User: The target is a DNA transposition protein from Betaproteobacteria: MKLEQVEYLLPEMARLIATLIGLPRTLSLIEAWGGTTFPVSKNKRRDGQIRYDALAEVVGVEAADILTRHFGGEVLAIPRCAAAMREVRDRMIRAEFDAMTREHAALFAANQLARKYQMTERNVWLVLKKADQLADSTQPALF

The starting binder is a nanobody: EVQLVESGGGLVQAGGSLRLSCVASGIIASSDSLAWYRQPPGNERDWVATIWLSNTRYADSVKGRFTVSRDNAKNTLYLQMNSLEPEDTATYYCWDTDNNIWGQGTLVTVSS

Backbone model:
Amino acid sequence: MKLEQVEYLLPEMARLIATLIGLPRTLSLIEAWGGTTFPVSKNKRRDGQIRYDALAEVVGVEAADILTRHFGGEVLAIPRCAAAMREVRDRMIRAEFDAMTREHAALFAANQLARKYQMTERNVWLVLKKADQLADSTQPALF
Amino acid sequence: EVQLVESGGGLVQAGGSLRLSCVASGIIASSDSLAWYRQPPGNERDWVATIWLSNTRYADSVKGRFTVSRDNAKNTLYLQMNSLEPEDTATYYCWDTDNNIWGQGTLVTVSS
Repeated sequence: MKLEQVEYLLPEMARLIATLIGLPRTLSLIEAWGGTTFPVSKNKRRDGQIRYDALAEVVGVEAADILTRHFGGEVLAIPRCAAAMREVRDRMIRAEFDAMTREHAALFAANQLARKYQMTERNVWLVLKKADQLADSTQPALF
Repeated sequence: EVQLVESGGGLVQAGGSLRLSCVASGIIASSDSLAWYRQPPGNERDWVATIWLSNTRYADSVKGRFTVSRDNAKNTLYLQMNSLEPEDTATYYCWDTDNNIWGQGTLVTVSS
């Protein structure tokens, strides 16, 4: 499967959130609160500050600010799609590793990807070892 | 170390066009989620446009006037801004959303 096509494994709301705050922070949100709703406060008064603090603890302050600006005053329906989001992440990791290792050492690439996707280096290597098994399944032109 | 560097800002008359560039410098991780934000004077930072994988999205205020694009060969994110209005005056930032890396910003001033 081409990298550009993997996003269609995700519900629209998951794609929107990832567009706004990036995949690693969206995955944190989905893992923490997938299948629930979250009222996003318009302001940081007492009740709004409590909800904001909870959001910022999951996704970080910058992402919490972005979500508040975009969804303030709405109830955010958080999709239950952690497995699909991890699959998208893993395909992004494989494609980015291939691109990075054209000009950089493999250990450097794995380290950078682990930090970017908030994973251990071991888990990055496990994702990369699965590449042979996945290359035959969908869109081999990219892999 | 990876840094994002914006360029192409400046003074332009209303109705005019500018193209902003955002170039990754240093050691580059390929990013599939790149965004433009802007901060009008005295206001909070607002989302403008994002390219994520094959998906492009735009804030309602810029749809039809702005186009985000990416040149992977040059590791460059572009924002083509047409039909500029004074309300588009802001410092424009690029953001690598997955790496959480911001550029330093480039100022766009649209005069009437």

Where do they meet?

Reply: On a mostly helical surface, where target Ala18, Leu20 and Ile21 lie among charged residues such as Glu7, Arg15 and Arg25. The nanobody uses all three CDR loops and some framework. Numbering is sequential along each chain and follows no antibody scheme. All structures and binding changes here are computed, not measured.

User: The first candidate has p.Ser30Tyr and p.Trp52Gln. Binder Ser30 hydrogen-bonds through its backbone to target Lys116, and Trp52 in CDR2 rests against target Glu7, Leu10, Arg15 and Ala18. Is binding preserved?

Reply: No, predicted binding falls sharply, and no reliable pose emerges. Losing the broad aromatic ring is a plausible cause, though either mutation could contribute. The starting design remains the parent, meaning the best so far.

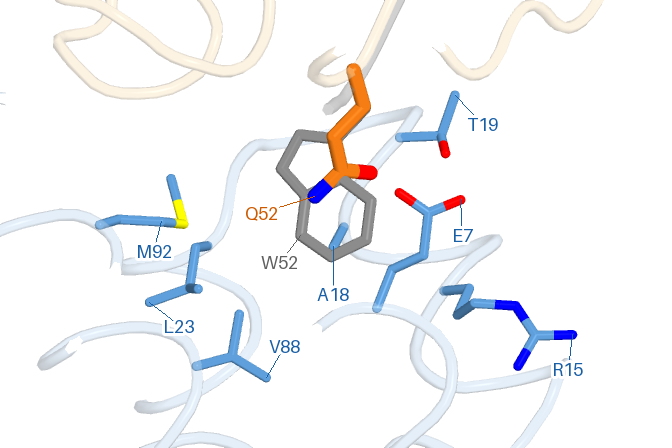
The p.Trp52Gln site on the parent's pose, old side chain gray and new orange, with target residues including Glu7, Arg15 and Ala18 in blue. The close-ups each come from a single predicted structure, whose polar contacts are dashed; the description keeps to bonds found in a majority of the models.

User: Next are p.Arg57Lys and p.Thr97Tyr. In CDR2, Arg57 salt-bridges target Glu12, touches Leu16 and Thr19, and lies near Arg15. In CDR3, Thr97's backbone hydrogen-bonds to target Arg25. Is my colleague right to expect poorer binding?

Reply: Yes, it is predicted to be far poorer, with no dependable pose. Lysine keeps the charge, so the bulky tyrosine seems the likelier cause.

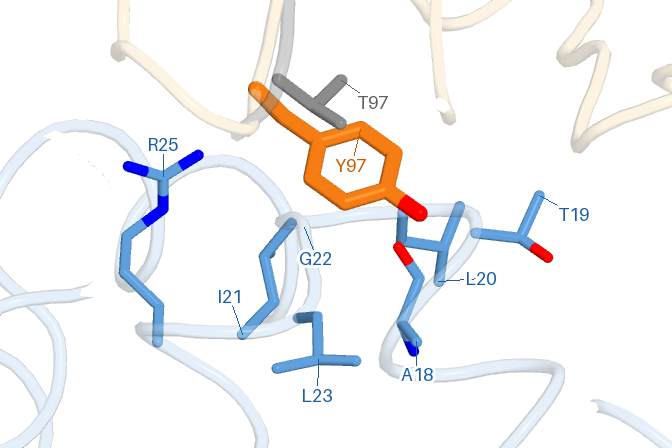
The p.Thr97Tyr site on the parent's pose, near target Leu20, Ile21 and Arg25.

User: Does p.Thr97Tyr with p.Ser30Gly strengthen binding? The old residues make backbone hydrogen bonds to target Arg25 and Lys116, respectively.

Reply: No, modelled binding gets much weaker and the placement is uncertain. Tyrosine is again suspect, although glycine might also loosen CDR1.

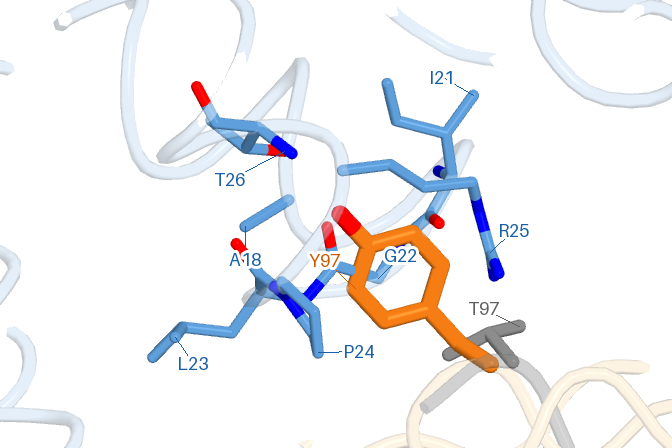
The p.Thr97Tyr site on the parent's pose, near target Gly22, Pro24 and Arg25.

User: In CDR2, Leu53 contacts target Leu3, Glu7 and Met92, while Asn55 only grazes Glu7 and Thr19. Would p.Leu53Val with p.Asn55Ser disrupt binding?

Reply: No, the pair enhances predicted binding, and this becomes the parent. Val53 keeps target Leu3 and Glu7, Ser55 hydrogen-bonds to target Glu7 and Tyr8, and binder Ile28 gains contact with target Met100. Serine's new bonds may explain the gain, but its effect is not isolated.

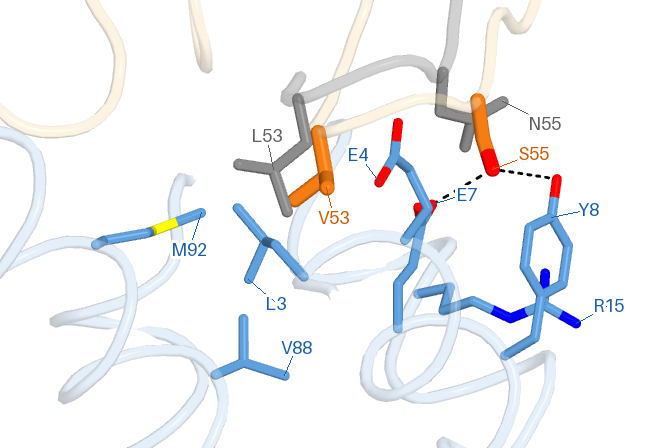
Mutations p.Leu53Val and p.Asn55Ser beside target Leu3, Glu7, Tyr8 and Met92.

User: In CDR1, Ile27 lies against target His104 and Phe108. Binder Arg57 still pairs with target Glu12 near Arg15, and now hydrogen-bonds to Thr19. Does p.Ile27Tyr with p.Arg57Val outperform the parent?

Reply: Yes, it is predicted to, and both mutations carry forward. Tyr27 only brushes target Glu96, and Val57 target Thr19, but binder Val53 and Ser55 gain packing against target Val6 and Glu7, respectively. Removing a positive charge near target Arg15 may outweigh the lost salt bridge.

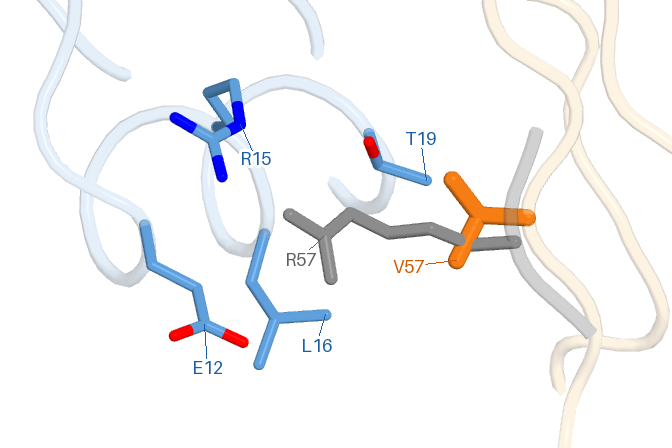
Mutation p.Arg57Val beside target Glu12, Arg15, Leu16 and Thr19.

User: Binder Ile28 now touches target Phe108, and Thr97 keeps its bond to target Arg25. Do p.Ile28Val and p.Thr97Ile make a stronger binder or a weaker one?

Reply: A much weaker one, by prediction. Val28 touches target Met100, His104 and Phe108, while Ile97 keeps the backbone bond and adds target Ile21. These contacts don't explain the drop. Losses elsewhere might, including some CDR2 packing and framework Tyr37's hydrogen bond to the backbone of target Leu20.

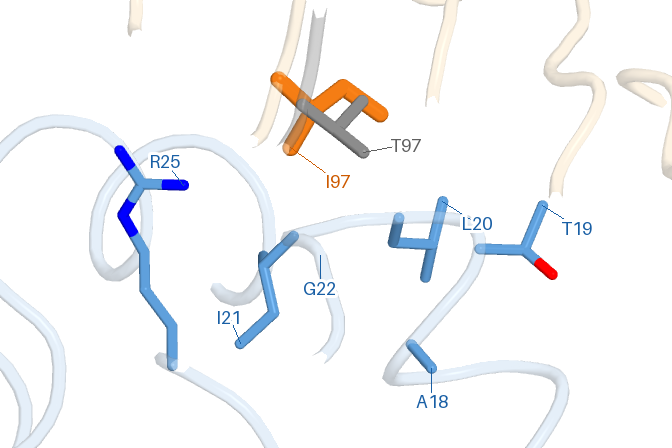
Mutation p.Thr97Ile beside target Leu20, Ile21 and Arg25.

User: Binder Asp32 sits near the like-charged target Glu96, and binder Asn100 skims target Arg25 and Glu62. Is binding preserved with p.Asp32Glu and p.Asn100Gly?

Reply: No, computed binding is reduced. Glu32 hardly reaches target Lys116, Gly100 makes no lasting contact, and some CDR2 and framework packing disappears. Glutamate retains the negative charge, and glycine may make CDR3 too flexible.

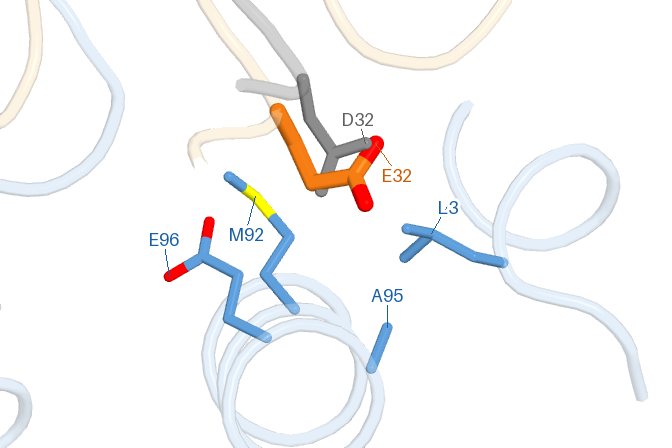
Mutation p.Asp32Glu beside target Leu3, Met92 and Glu96.

User: On its own, p.Trp52Ala removes the ring lying against target Glu7, Leu10, Arg15 and Ala18. My colleague and I disagree over whether it binds more poorly. Does it?

Reply: Yes, far more poorly in the prediction, with no trustworthy pose. This isolates Trp52's importance. Alanine probably leaves a gap where the ring covers nonpolar side chains and the carbon stems of charged ones.

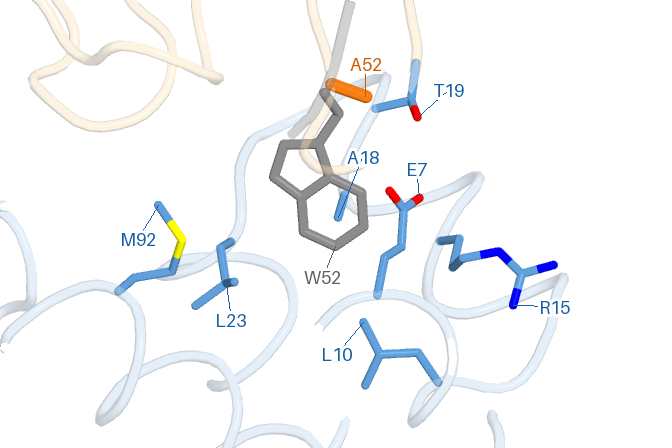
Mutation p.Trp52Ala among target Glu7, Leu10, Arg15 and Ala18.

User: Does p.Trp52Phe, in that same patch, strengthen binding alongside p.Asp98Thr? In CDR3, Asp98 hydrogen-bonds to the backbone of target Leu23 and touches Pro24.

Reply: No, expected binding weakens greatly, and the pose is unresolved. Phenylalanine may be too small to replace tryptophan, but losing Asp98 could also matter.

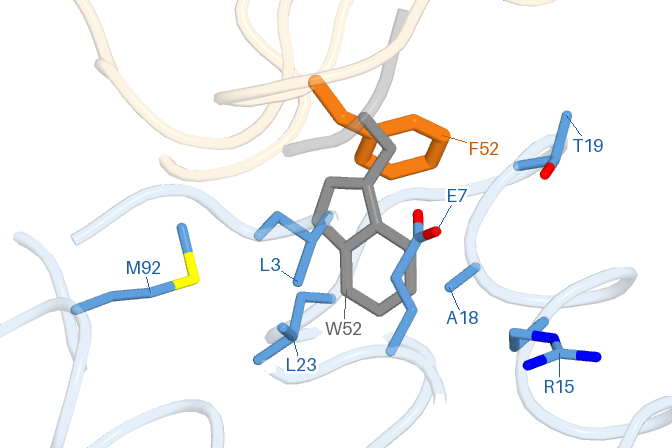
Mutation p.Trp52Phe among target Glu7, Arg15, Ala18 and Leu23.

User: Would p.Thr97Val with p.Asp98Glu disrupt binding? The old pair contacts the target from Leu23 to Arg25.

Reply: Yes, modelled binding is severely disrupted, leaving no credible pose. Valine replaces a hydroxyl with a methyl and glutamate adds one carbon, so this stretch may need precise polar geometry.

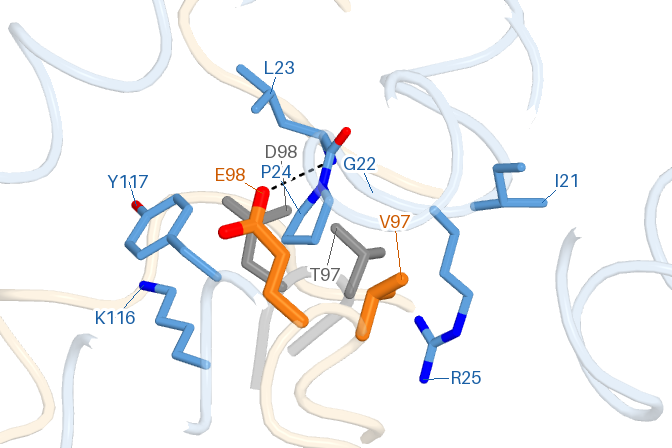
Mutations p.Thr97Val and p.Asp98Glu beside target Leu23, Pro24, Arg25 and Lys116.

User: Binder Ser55 hydrogen-bonds to target Glu7 and Tyr8, and binder Asn99 leans on target Lys116. Does p.Ser55Asp with p.Asn99Arg outperform the parent?

Reply: No, it is predicted to underperform by a wide margin. Its contacts are uncertain, but both mutations could bring like charges together: aspartate by target Glu7 and arginine by target Lys116.

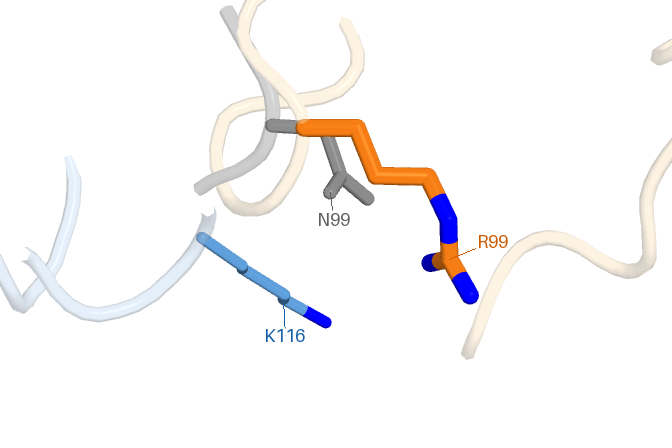
The p.Asn99Arg site on the parent's pose, near target Lys116.

User: Binder Val53 touches target Leu3, Val6 and Glu7, while Thr97 bonds to target Arg25. Is a candidate with p.Val53Phe and p.Thr97Glu stronger or weaker?

Reply: Much weaker, as modelled. The binder shifts, neither new residue holds a contact, and framework Tyr37 and Glu44 lose their packing against target Ile66 and Arg69. Bulk at 53 or charge at 97 could be responsible.

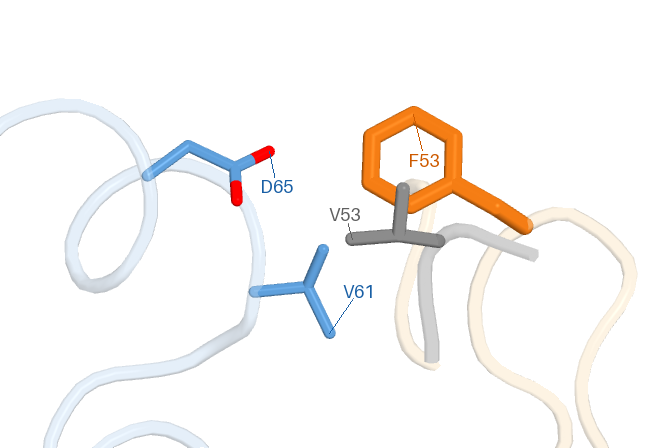
The p.Val53Phe site with target Val61 and Asp65, the parent laid onto the candidate's pose.

User: Is binding preserved when p.Thr97Glu comes with p.Tyr27Asp instead? Binder Thr97 has its bond to target Arg25, and Tyr27 just grazes target Glu96.

Reply: No, predicted binding is greatly reduced, without a settled pose. Glu97 is the shared suspect, though Asp27 might also repel target Glu96.

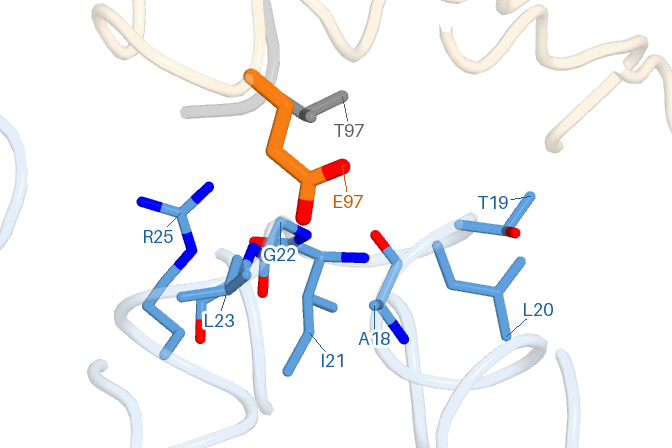
The p.Thr97Glu site on the parent's pose, near target Ile21, Gly22 and Arg25.

User: Binder Asp32 neighbors target Glu96, and Val53 meets target Leu3, Val6 and Glu7. My colleague thinks p.Asp32Val with p.Val53Ile binds more poorly. Is that true?

Reply: Yes, the prediction agrees. Val32 only brushes target Lys116, and Ile53 touches target Leu3, Glu4 and Glu7. The binder moves, gaining some hydrogen bonds while its Tyr37 loses target Leu20 and Ile66. This mixed exchange offers no clear explanation.

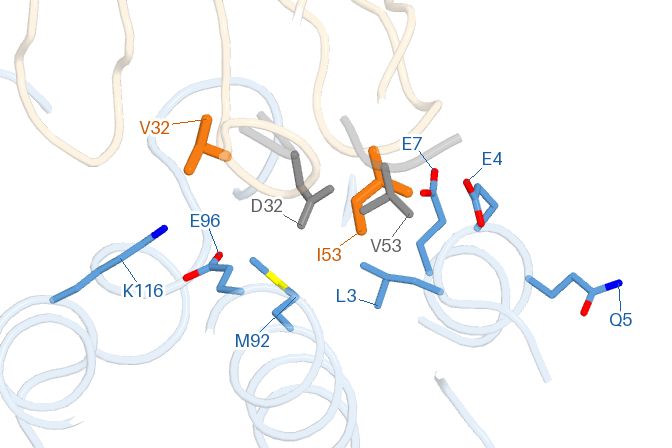
Mutations p.Asp32Val and p.Val53Ile beside target Leu3, Glu7, Glu96 and Lys116.

User: Does p.Val53Leu alone, at that same contact with target Leu3, Val6 and Glu7, strengthen binding?

Reply: Yes, it strengthens predicted binding and gives the new parent. Leu53 touches target Leu3 and Glu7 in a shifted pose. Some framework contacts go, but binder Ser31 reaches target Met92, Ser33 bonds to target Thr19's backbone, and Ser55 meets target Arg15. Leucine's reach may seat the loops better. Since this restores the original residue, the earlier gain may owe more to Ser55 than to Val53.

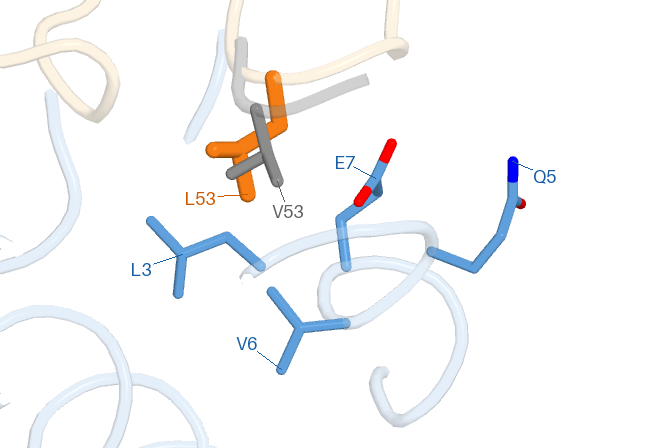
Mutation p.Val53Leu beside target Leu3, Gln5, Val6 and Glu7.

User: Binder Asp32, still near target Glu96, now salt-bridges target Lys116. Binder Ser54 hydrogen-bonds to target Glu7 through both backbone and side chain. Would p.Asp32Tyr with p.Ser54Pro disrupt binding?

Reply: Yes, computed binding drops steeply. Tyr32 touches target Leu3 and Met92 and bonds to Glu96, while Pro54 meets target Glu4, but the binder shifts and several CDR1 contacts vanish. Tyrosine cannot keep the salt bridge, and proline has neither a hydroxyl nor a backbone NH, so both may contribute.

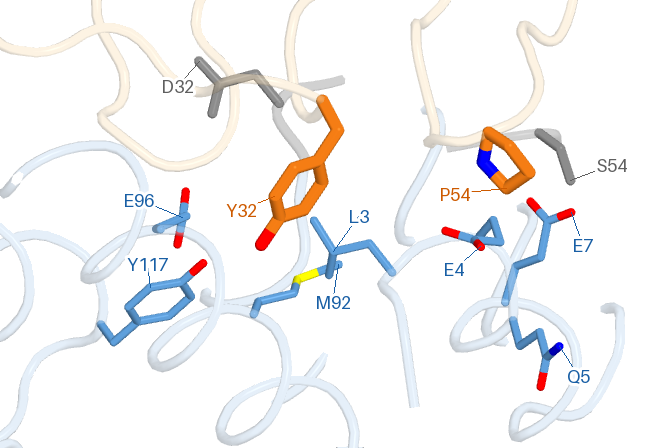
Mutations p.Asp32Tyr and p.Ser54Pro beside target Glu4, Glu7, Met92 and Glu96.

User: Which design is best overall?

Reply: The one carrying p.Ile27Tyr, p.Asn55Ser and p.Arg57Val, with Leu53 restored. It has a confidently modelled interface and is predicted to bind far better than the start: EVQLVESGGGLVQAGGSLRLSCVASGYIASSDSLAWYRQPPGNERDWVATIWLSSTVYADSVKGRFTVSRDNAKNTLYLQMNSLEPEDTATYYCWDTDNNIWGQGTLVTVSS

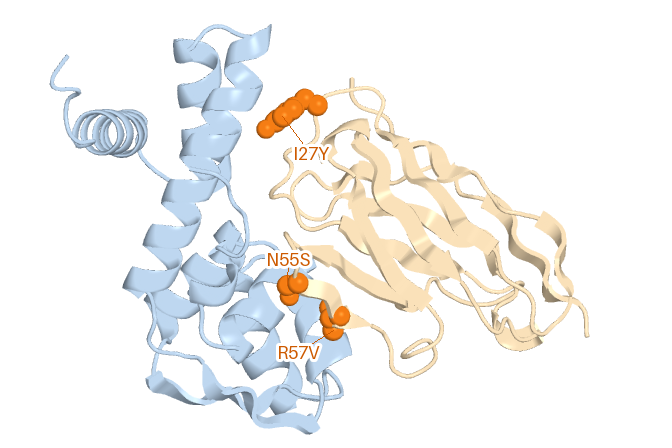
The whole final complex, target pale blue and binder pale orange, with side chains that differ from the start as orange spheres.

User: What does this target want from a binder?

Reply: The predictions favor an interface centered on CDR2. Tryptophan at 52 covers a broad target patch including Leu10, Ala18, Leu23, Val88 and Met92, and leucine at 53 meets target Leu3. Single mutations support both choices.

The other preferences are inferred from paired mutations: serines at 54 and 55 to hydrogen-bond with target Glu7, a small nonpolar residue at 57 against target Leu16, Thr19 and Leu20, tyrosine at 27 against target Ala99 and Met100, and aspartate at 32 for target Lys116. The favored design also keeps Thr97 and Asp98 in CDR3, and its unvaried framework residues Asp46 and Trp47 engage target Arg69 and His70.

The predictions argue against shrinking Trp52 and, less conclusively, against replacing Thr97 or Asp98, putting proline at 54, or placing like charges beside target Glu7 and Lys116.